Q: How does a binder grip a site where greasy side chains lie among charged ones, spread over a helix, strands and loops? That is the problem this nanobody faces on an SbsA Ig-like domain-containing protein from Mucorineae.

The target sequence is: MDDFEIAKMYVAELNSAAPVTSNSQGQIVFPTPNTTWYVGERVNVTFNEGVPDETVAIFFFNKTDTLAGGPMNRTSFAFAVPPSAISVPENGTSLLLAVRRQNRYLQTVDSVVMHVVAHAP

The starting nanobody is: QVQLQESGGGLVQAGGSLRLSCTASGRTSNIKVRGWFRQAPGKDREFVAAINLSSGRTDNAGSVKGRFTISRDNAKNTVYLQMNSLKPEDTAVYYCAAAVFFGLLSEDIWGYWGQGTQVTVSS

The predicted pose of the binder on its target:
Amino acid sequence: MDDFEIAKMYVAELNSAAPVTSNSQGQIVFPTPNTTWYVGERVNVTFNEGVPDETVAIFFFNKTDTLAGGPMNRTSFAFAVPPSAISVPENGTSLLLAVRRQNRYLQTVDSVVMHVVAHAP
Amino acid sequence: QVQLQESGGGLVQAGGSLRLSCTASGRTSNIKVRGWFRQAPGKDREFVAAINLSSGRTDNAGSVKGRFTISRDNAKNTVYLQMNSLKPEDTAVYYCAAAVFFGLLSEDIWGYWGQGTQVTVSS
Repeated sequence: MDDFEIAKMYVAELNSAAPVTSNSQGQIVFPTPNTTWYVGERVNVTFNEGVPDETVAIFFFNKTDTLAGGPMNRTSFAFAVPPSAISVPENGTSLLLAVRRQNRYLQTVDSVVMHVVAHAP
Repeated sequence: QVQLQESGGGLVQAGGSLRLSCTASGRTSNIKVRGWFRQAPGKDREFVAAINLSSGRTDNAGSVKGRFTISRDNAKNTVYLQMNSLKPEDTAVYYCAAAVFFGLLSEDIWGYWGQGTQVTVSS
């Protein structure tokens, strides 16, 4: 099952979840909830600890562009914010996802609600 | 960061019963589903049963419905597979597994696996 199908399952579970202690941000330290990114800005997604046998794919829900990813022997993943990441609707929110696997096996999904806008003020 | 340990496998005659156990340790708070798979020699690994840890709802493969029962003891972080009316075709390595989502057939959704325990049903 690919990462985008897993994202659909994750969001469906969030929307129907039992009263839950689930930490939607999980191990993501940055961005913090409601962070704003601007197109062209060089940013990081940072985790609180590395997990050497895991890999991560980082993307926004309902978008097909993988923003960053790779082995979690490191804790921070840098990239330039692409135009395709702009929140829809304009001035709305986006759900940043981190799909974490060991080999091909899904370990967890971490998420952050945030904003992506075209231009810094 | 989740470890699973099976126990209870062995040799049993047809019509007999066995109870498998699987204990989880580590960071189990995100685990929503526990389950059992099996792999017979020369076959693909197949789903046997699953239990949602919060609701207690279960799902069983058609081939074991009415014969196998999955249950849980959340206080011990343990799930069980009670296998009754065993048949030679139930002979397989049985794996426990854990997932952060309920109820899917794709093996890669099941993020954590035990090492397996052999069940052999003699005729």

A: It has to cover the hydrophobic surface while finding partners for the polar groups. At the start, the nanobody's CDR3 loop lays Phe101 and Ile109 against the target's helix and pairs its backbone with target Leu106. Every structure and binding effect here, however reasonable, is computed rather than measured. Numbering is sequential along each chain and follows no antibody scheme.

Q: What does E107R do in CDR3?

A: This mutant is predicted to bind far worse than the start. Binder Glu107 forms a salt bridge with target Arg104, so reversing its charge probably turns attraction into repulsion. No reliable complex emerges.

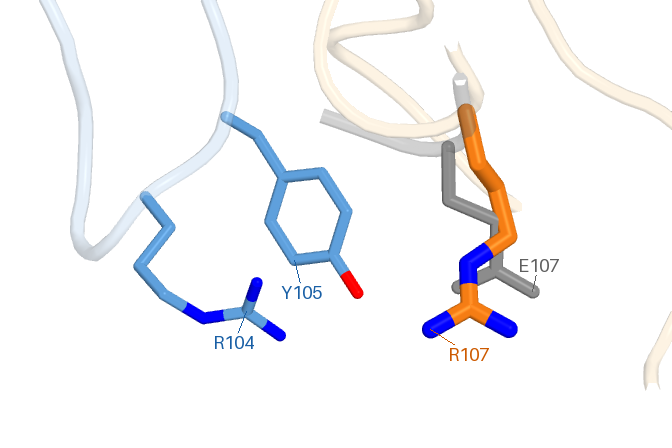
E107R beside target Arg104 and Tyr105, with the old side chain gray, the new one orange and target residues blue. Throughout, dashed lines are the polar contacts of just the one model drawn; only those that persist from model to model count as bonds in the text.

Q: And D108E, next door?

A: Predicted binding is about unchanged, so the start remains the current lead. The longer glutamate keeps the contact with target Arg104 and the backbone pairing with Leu106, but loses aspartate's salt bridge to Arg101 and hydrogen bond to the Met1 backbone. The contacts don't explain why those losses cost so little.

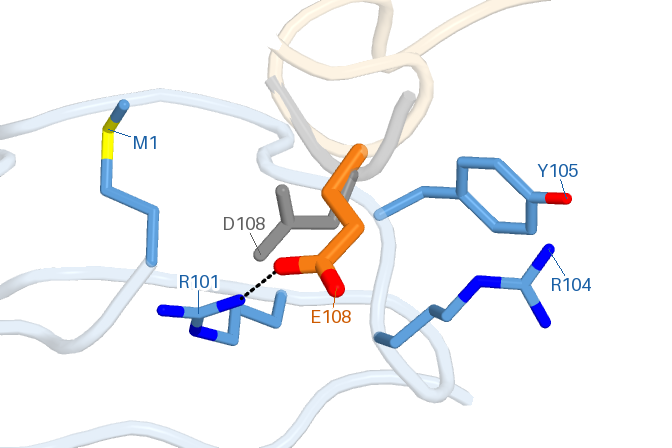
D108E with target Met1, Arg101, Arg104 and Tyr105.

Q: What about N30R, in CDR1?

A: The calculation favors it, and it becomes the current lead. Asparagine only grazes target Thr108, whereas arginine hydrogen-bonds to that residue and the Val109 backbone, and forms a salt bridge with Asp110. Its reach and charge apparently outweigh binder Leu104 losing contact with target Met1 and Met9.

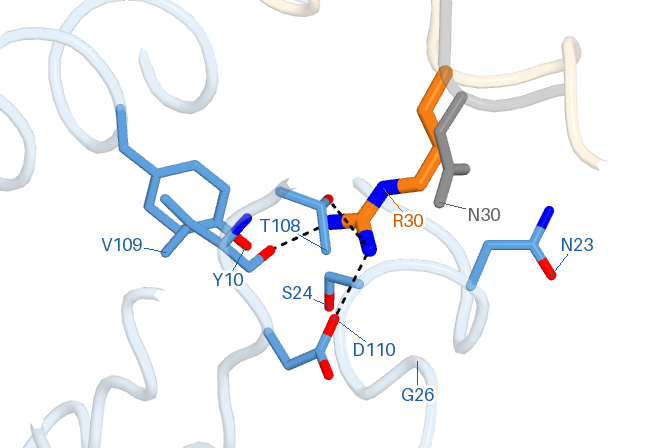
N30R with target Thr108, Val109 and Asp110.

Q: With Arg30 in place, how does F101Y fare in CDR3?

A: It is strongly disfavored, and its placement is uncertain. Binder Phe101 nestles against target Met9, Tyr10, Glu13, Leu106 and Val109. This largely hydrophobic patch may offer an added hydroxyl neither room nor a partner.

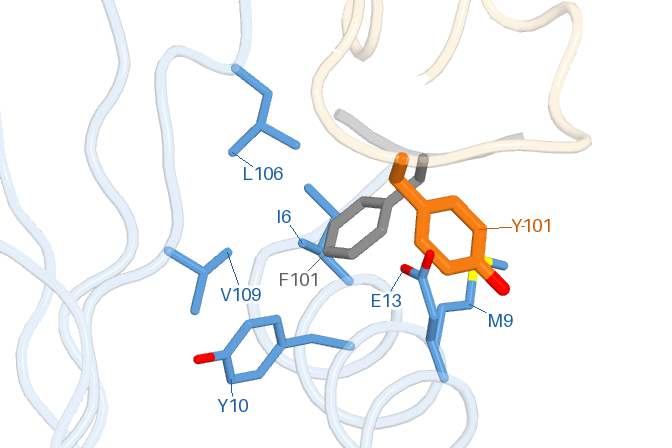
F101Y among target Met9, Tyr10, Glu13 and Leu106.

Q: Suppose F101Y comes with F102K and S106N in the same loop?

A: Predicted binding is again far worse, with no dependable structure. In the current lead, Phe102 only brushes target Met9 and Glu13, and Ser106 brushes target Met1. The extra substitutions don't rescue the tyrosine, and their own effects can't be separated.

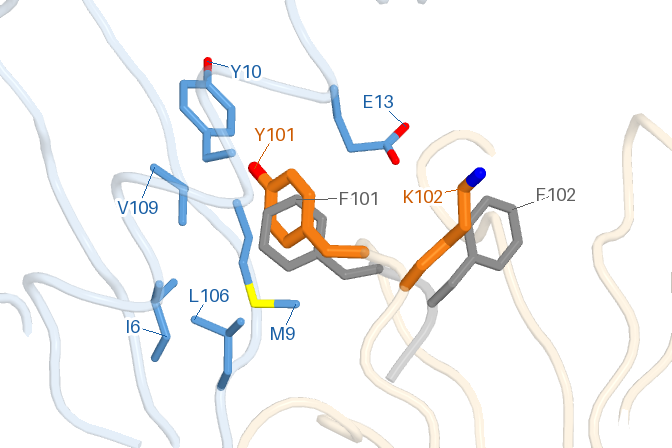
F101Y and F102K with target Met9, Tyr10 and Glu13.

Q: What happens with K32Y in CDR1?

A: It is predicted to bind worse. Binder Lys32 forms a salt bridge with Glu13 on the target's helix, which a neutral tyrosine cannot replace. Where the ring would sit is unclear.

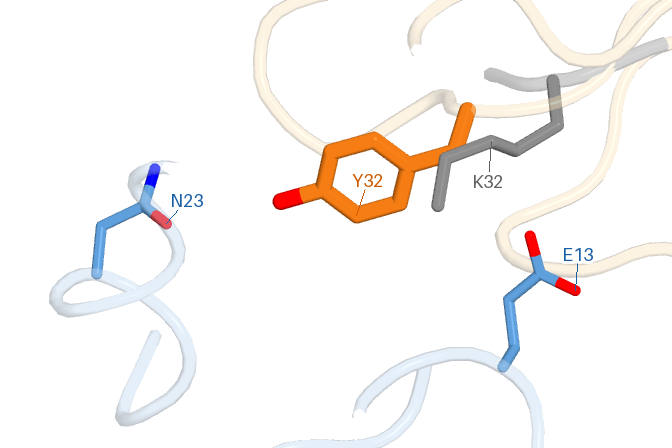
K32Y near target Glu13 and Asn23.

Q: And G111N, near the end of CDR3?

A: The calculation disfavors it heavily and settles on no clear arrangement. The backbone of binder Gly111 hydrogen-bonds to target Gln107. So close to the target's strand, a side chain may crowd the interface or restrict the backbone's shape.

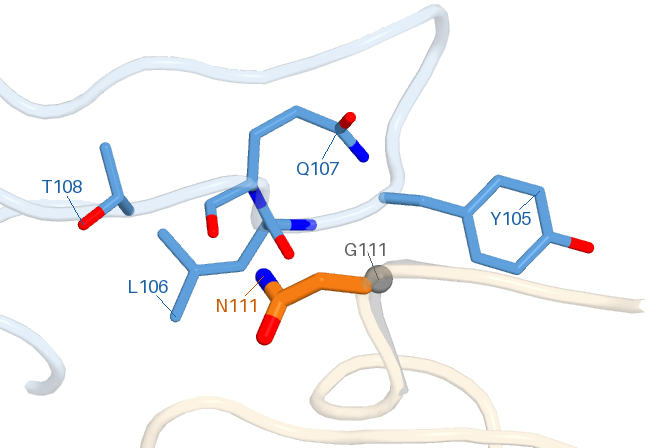
G111N laid onto the earlier design's pose, beside target Tyr105, Leu106, Gln107 and Thr108.

Q: How does D108K compare with the current lead?

A: Its predicted binding is worse. Binder Asp108 pairs with target Arg101 and lies against Arg104, so lysine would bring a positive charge to two arginines. Repulsion is likely, though the mutant's geometry is unresolved.

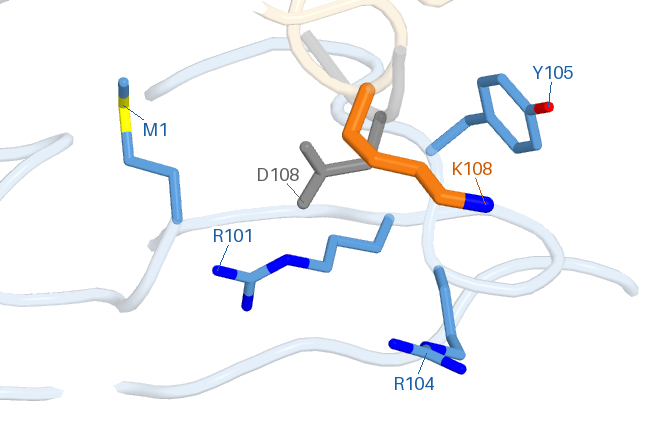
D108K with target Met1, Arg101 and Arg104.

Q: What does V100S do in CDR3?

A: It is predicted to bind far worse, with no trustworthy placement. Binder Val100 only skims target Glu13, Leu106, Gln107 and Thr108, so its contacts hardly explain the drop. Valine may help shape the loop.

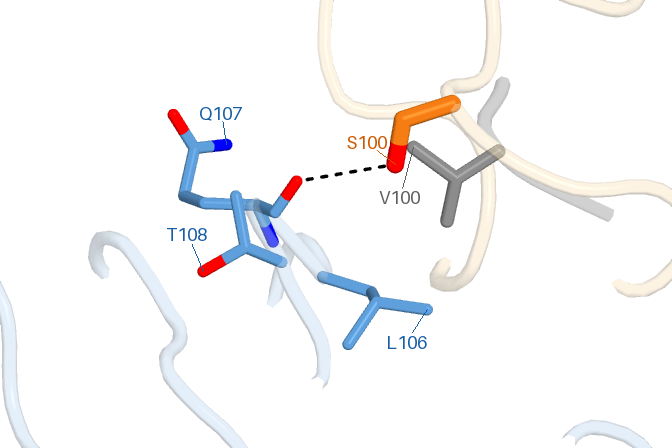
V100S beside target Leu106, Gln107 and Thr108.

Q: And G103R, further along that loop?

A: This mutant is predicted to bind better, so Arg103 joins Arg30 in the current lead. Glycine has no consistent target contact, while the arginine's backbone hydrogen-bonds to target Glu13. Binder Phe102 also settles against Glu13, and binder Val100 against target Gln107. The benefit may come from loop positioning, since no new salt bridge appears.

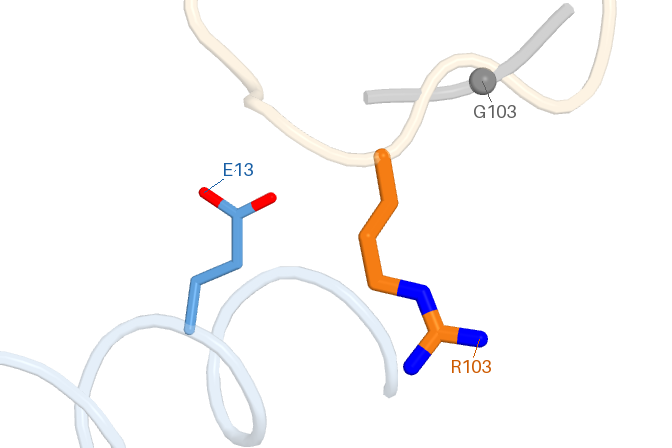
G103R with target Glu13.

Q: What if CDR3 takes R103V, D108E and W110Y together?

A: The combination is strongly disfavored and yields no credible complex. It alters binder Arg103, bonded to target Glu13; binder Asp108, bonded to target Met1, Arg101 and Leu106; and binder Trp110, which grazes target Tyr105. D108E alone is neutral in the starting design, but no single substitution can be blamed here.

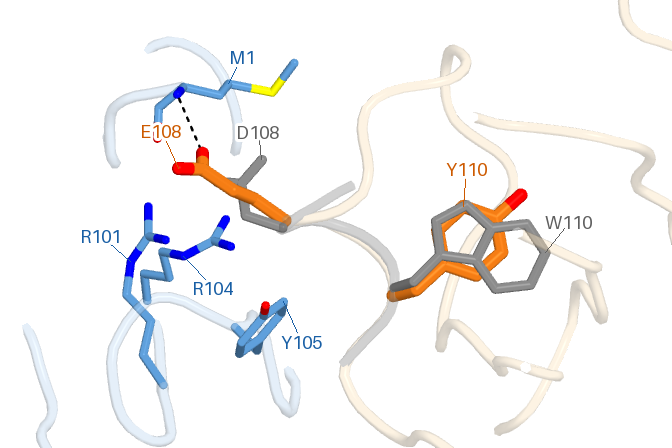
D108E and W110Y with target Met1, Arg101, Arg104 and Tyr105.

Q: How about S106W, D108W and I109L?

A: Far worse binding is predicted, and the new contacts are uncertain. Binder Ser106 lies lightly against target Met1, and binder Ile109 covers target Met1, Ile6, Met9 and Leu106. Two bulky tryptophans could crowd this area, and the salt bridge to target Arg101 is forfeited, but the causes aren't separable.

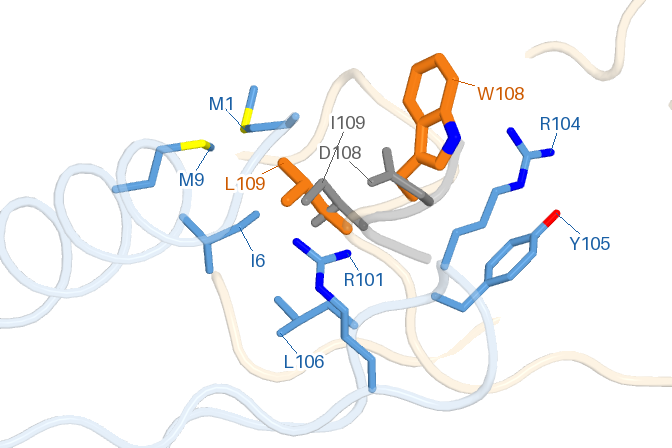
D108W and I109L with target Met1, Ile6, Met9 and Arg101.

Q: Back in CDR1, what does K32R do?

A: It is predicted to bind far worse, despite keeping the charge. Lysine's salt bridge with target Glu13 disappears, and arginine rests against target Ala17 instead. Together with K32Y, this suggests that the position needs a positive charge with lysine's geometry.

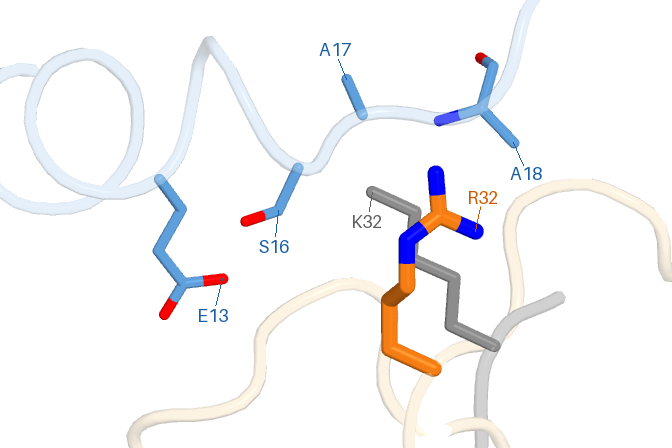
K32R near target Glu13, Ser16 and Ala17.

Q: And W110F in CDR3?

A: The calculation strongly disfavors it. Either ring only brushes target Tyr105, with phenylalanine also grazing Leu106. Elsewhere, binder Arg103 loses its bond to target Glu13 and binder Leu105 leaves target Met1, although binder Glu107 gains a hydrogen bond to target Tyr105. Tryptophan may therefore brace the loop.

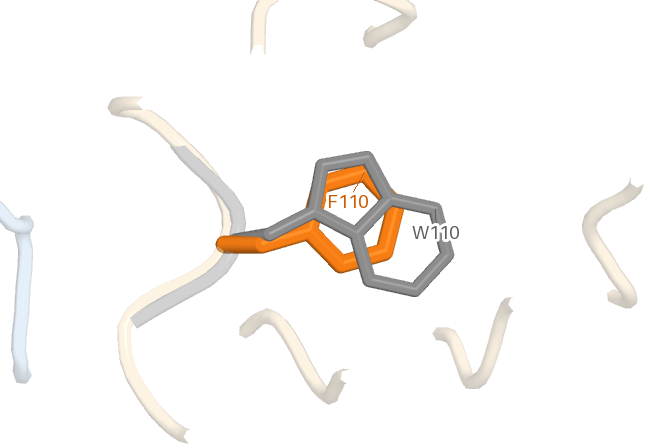
W110F, with no target residue close enough to be drawn.

Q: What about G111S?

A: Predicted binding falls sharply, and no convincing fit emerges. As with asparagine, a side chain may disturb the backbone's approach to target Gln107, even one as small as serine's.

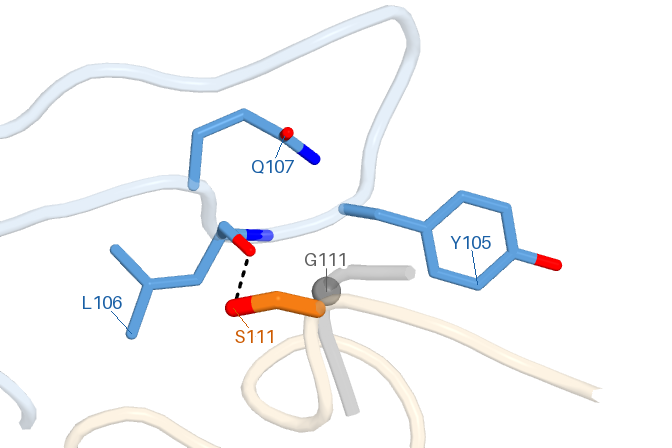
G111S beside target Tyr105, Leu106 and Gln107.

Q: How does R30F fare in CDR1?

A: It is heavily disfavored. Phenylalanine lies against target Val20, giving up arginine's bonds to Thr108, Val109 and Asp110, and binder Val100 loses its packing against target Gln107. A greasy contact seems a poor exchange for that polar network.

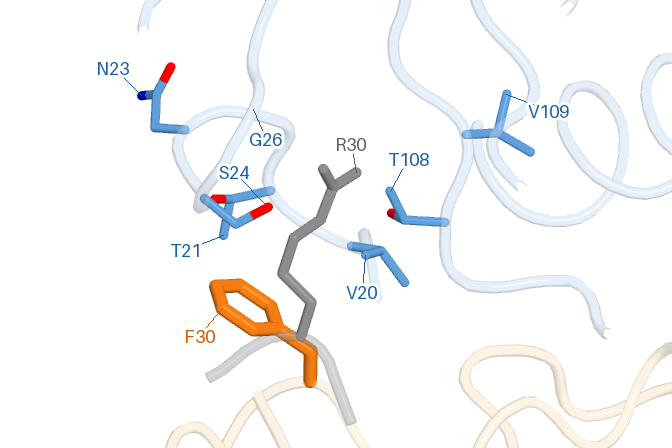
R30F with target Val20, Thr108 and Val109.

Q: What do F101L, F102A and I109L do together in CDR3?

A: This mutant is predicted to bind far better and becomes the current lead. Binder Leu101 still meets target Met9, Tyr10, Glu13 and Leu106, though no longer Ile6 or Val109. Binder Ala102 keeps the backbone bond to target Glu13 without the ring's packing. Binder Leu109 holds target Met1, Ile6 and Met9 but releases Leu106, while binder Glu107 gains a hydrogen bond to target Tyr105.

Less bulk may let the loop seat more comfortably, but the contacts don't explain so large a gain, and no substitution can take the credit alone.

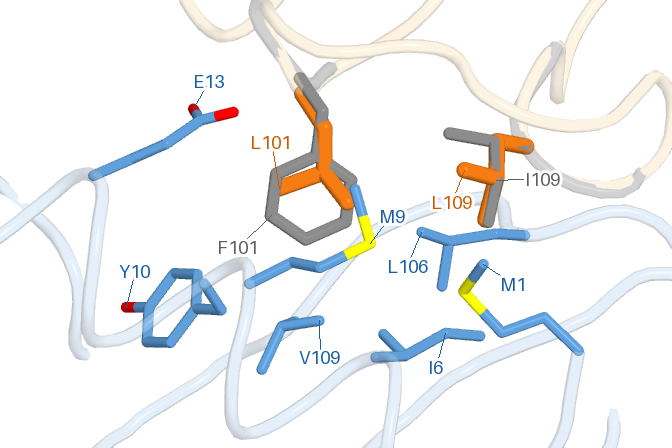
F101L and I109L with target Met1, Ile6, Met9, Tyr10 and Leu106.

Q: And R30G, on that background?

A: Worse binding is predicted, so Arg30 stays. Glycine makes no lasting target contact, losing the salt bridge to target Asp110 and the bond to the Val109 backbone. Binder Val100 gains contact with target Leu106, apparently too little to compensate.

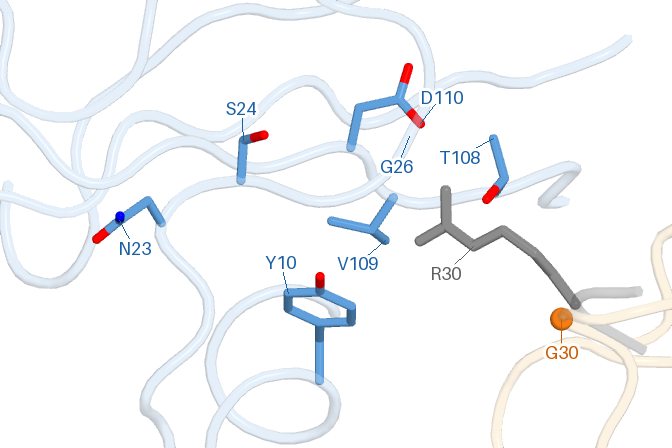
R30G near target Thr108, Val109 and Asp110.

Q: Which design comes out best overall?

A: The one carrying N30R, F101L, F102A, G103R and I109L. It is predicted to bind far better than the start, and its interface is modelled with confidence.

Its sequence is: QVQLQESGGGLVQAGGSLRLSCTASGRTSRIKVRGWFRQAPGKDREFVAAINLSSGRTDNAGSVKGRFTISRDNAKNTVYLQMNSLKPEDTAVYYCAAAVLARLLSEDLWGYWGQGTQVTVSS

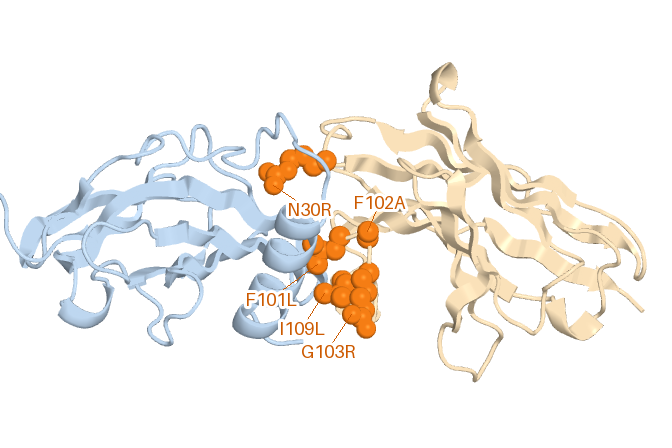
The whole final complex, with the target pale blue, the binder pale orange and side chains that differ from the start as orange spheres.

Q: So what does this target want from a binder?

A: The predictions favor a hydrophobic center ringed by well-placed charges. Binder positions 101 and 109 cover the target's helix around Met9, best as leucines combined with a small Ala102. Around them, binder Arg30 pairs with target Asp110, Lys32 with target Glu13, Glu107 with target Arg104, and Asp108 with target Arg101, though glutamate is tolerated at 108 in the starting design.

The favored design also uses its backbone: binder residues 102 and 103 bond to target Glu13, while 108 and 111 pair with the target's strand at Leu106. The predictions favor keeping binder Gly111, and also Val100 and Trp110, whose modest contacts may hide a role in shaping the loop. They disfavor positive charges at binder positions 107 and 108, tyrosine at 101, and giving up Arg30 or Lys32, even when lysine's replacement carries the same charge.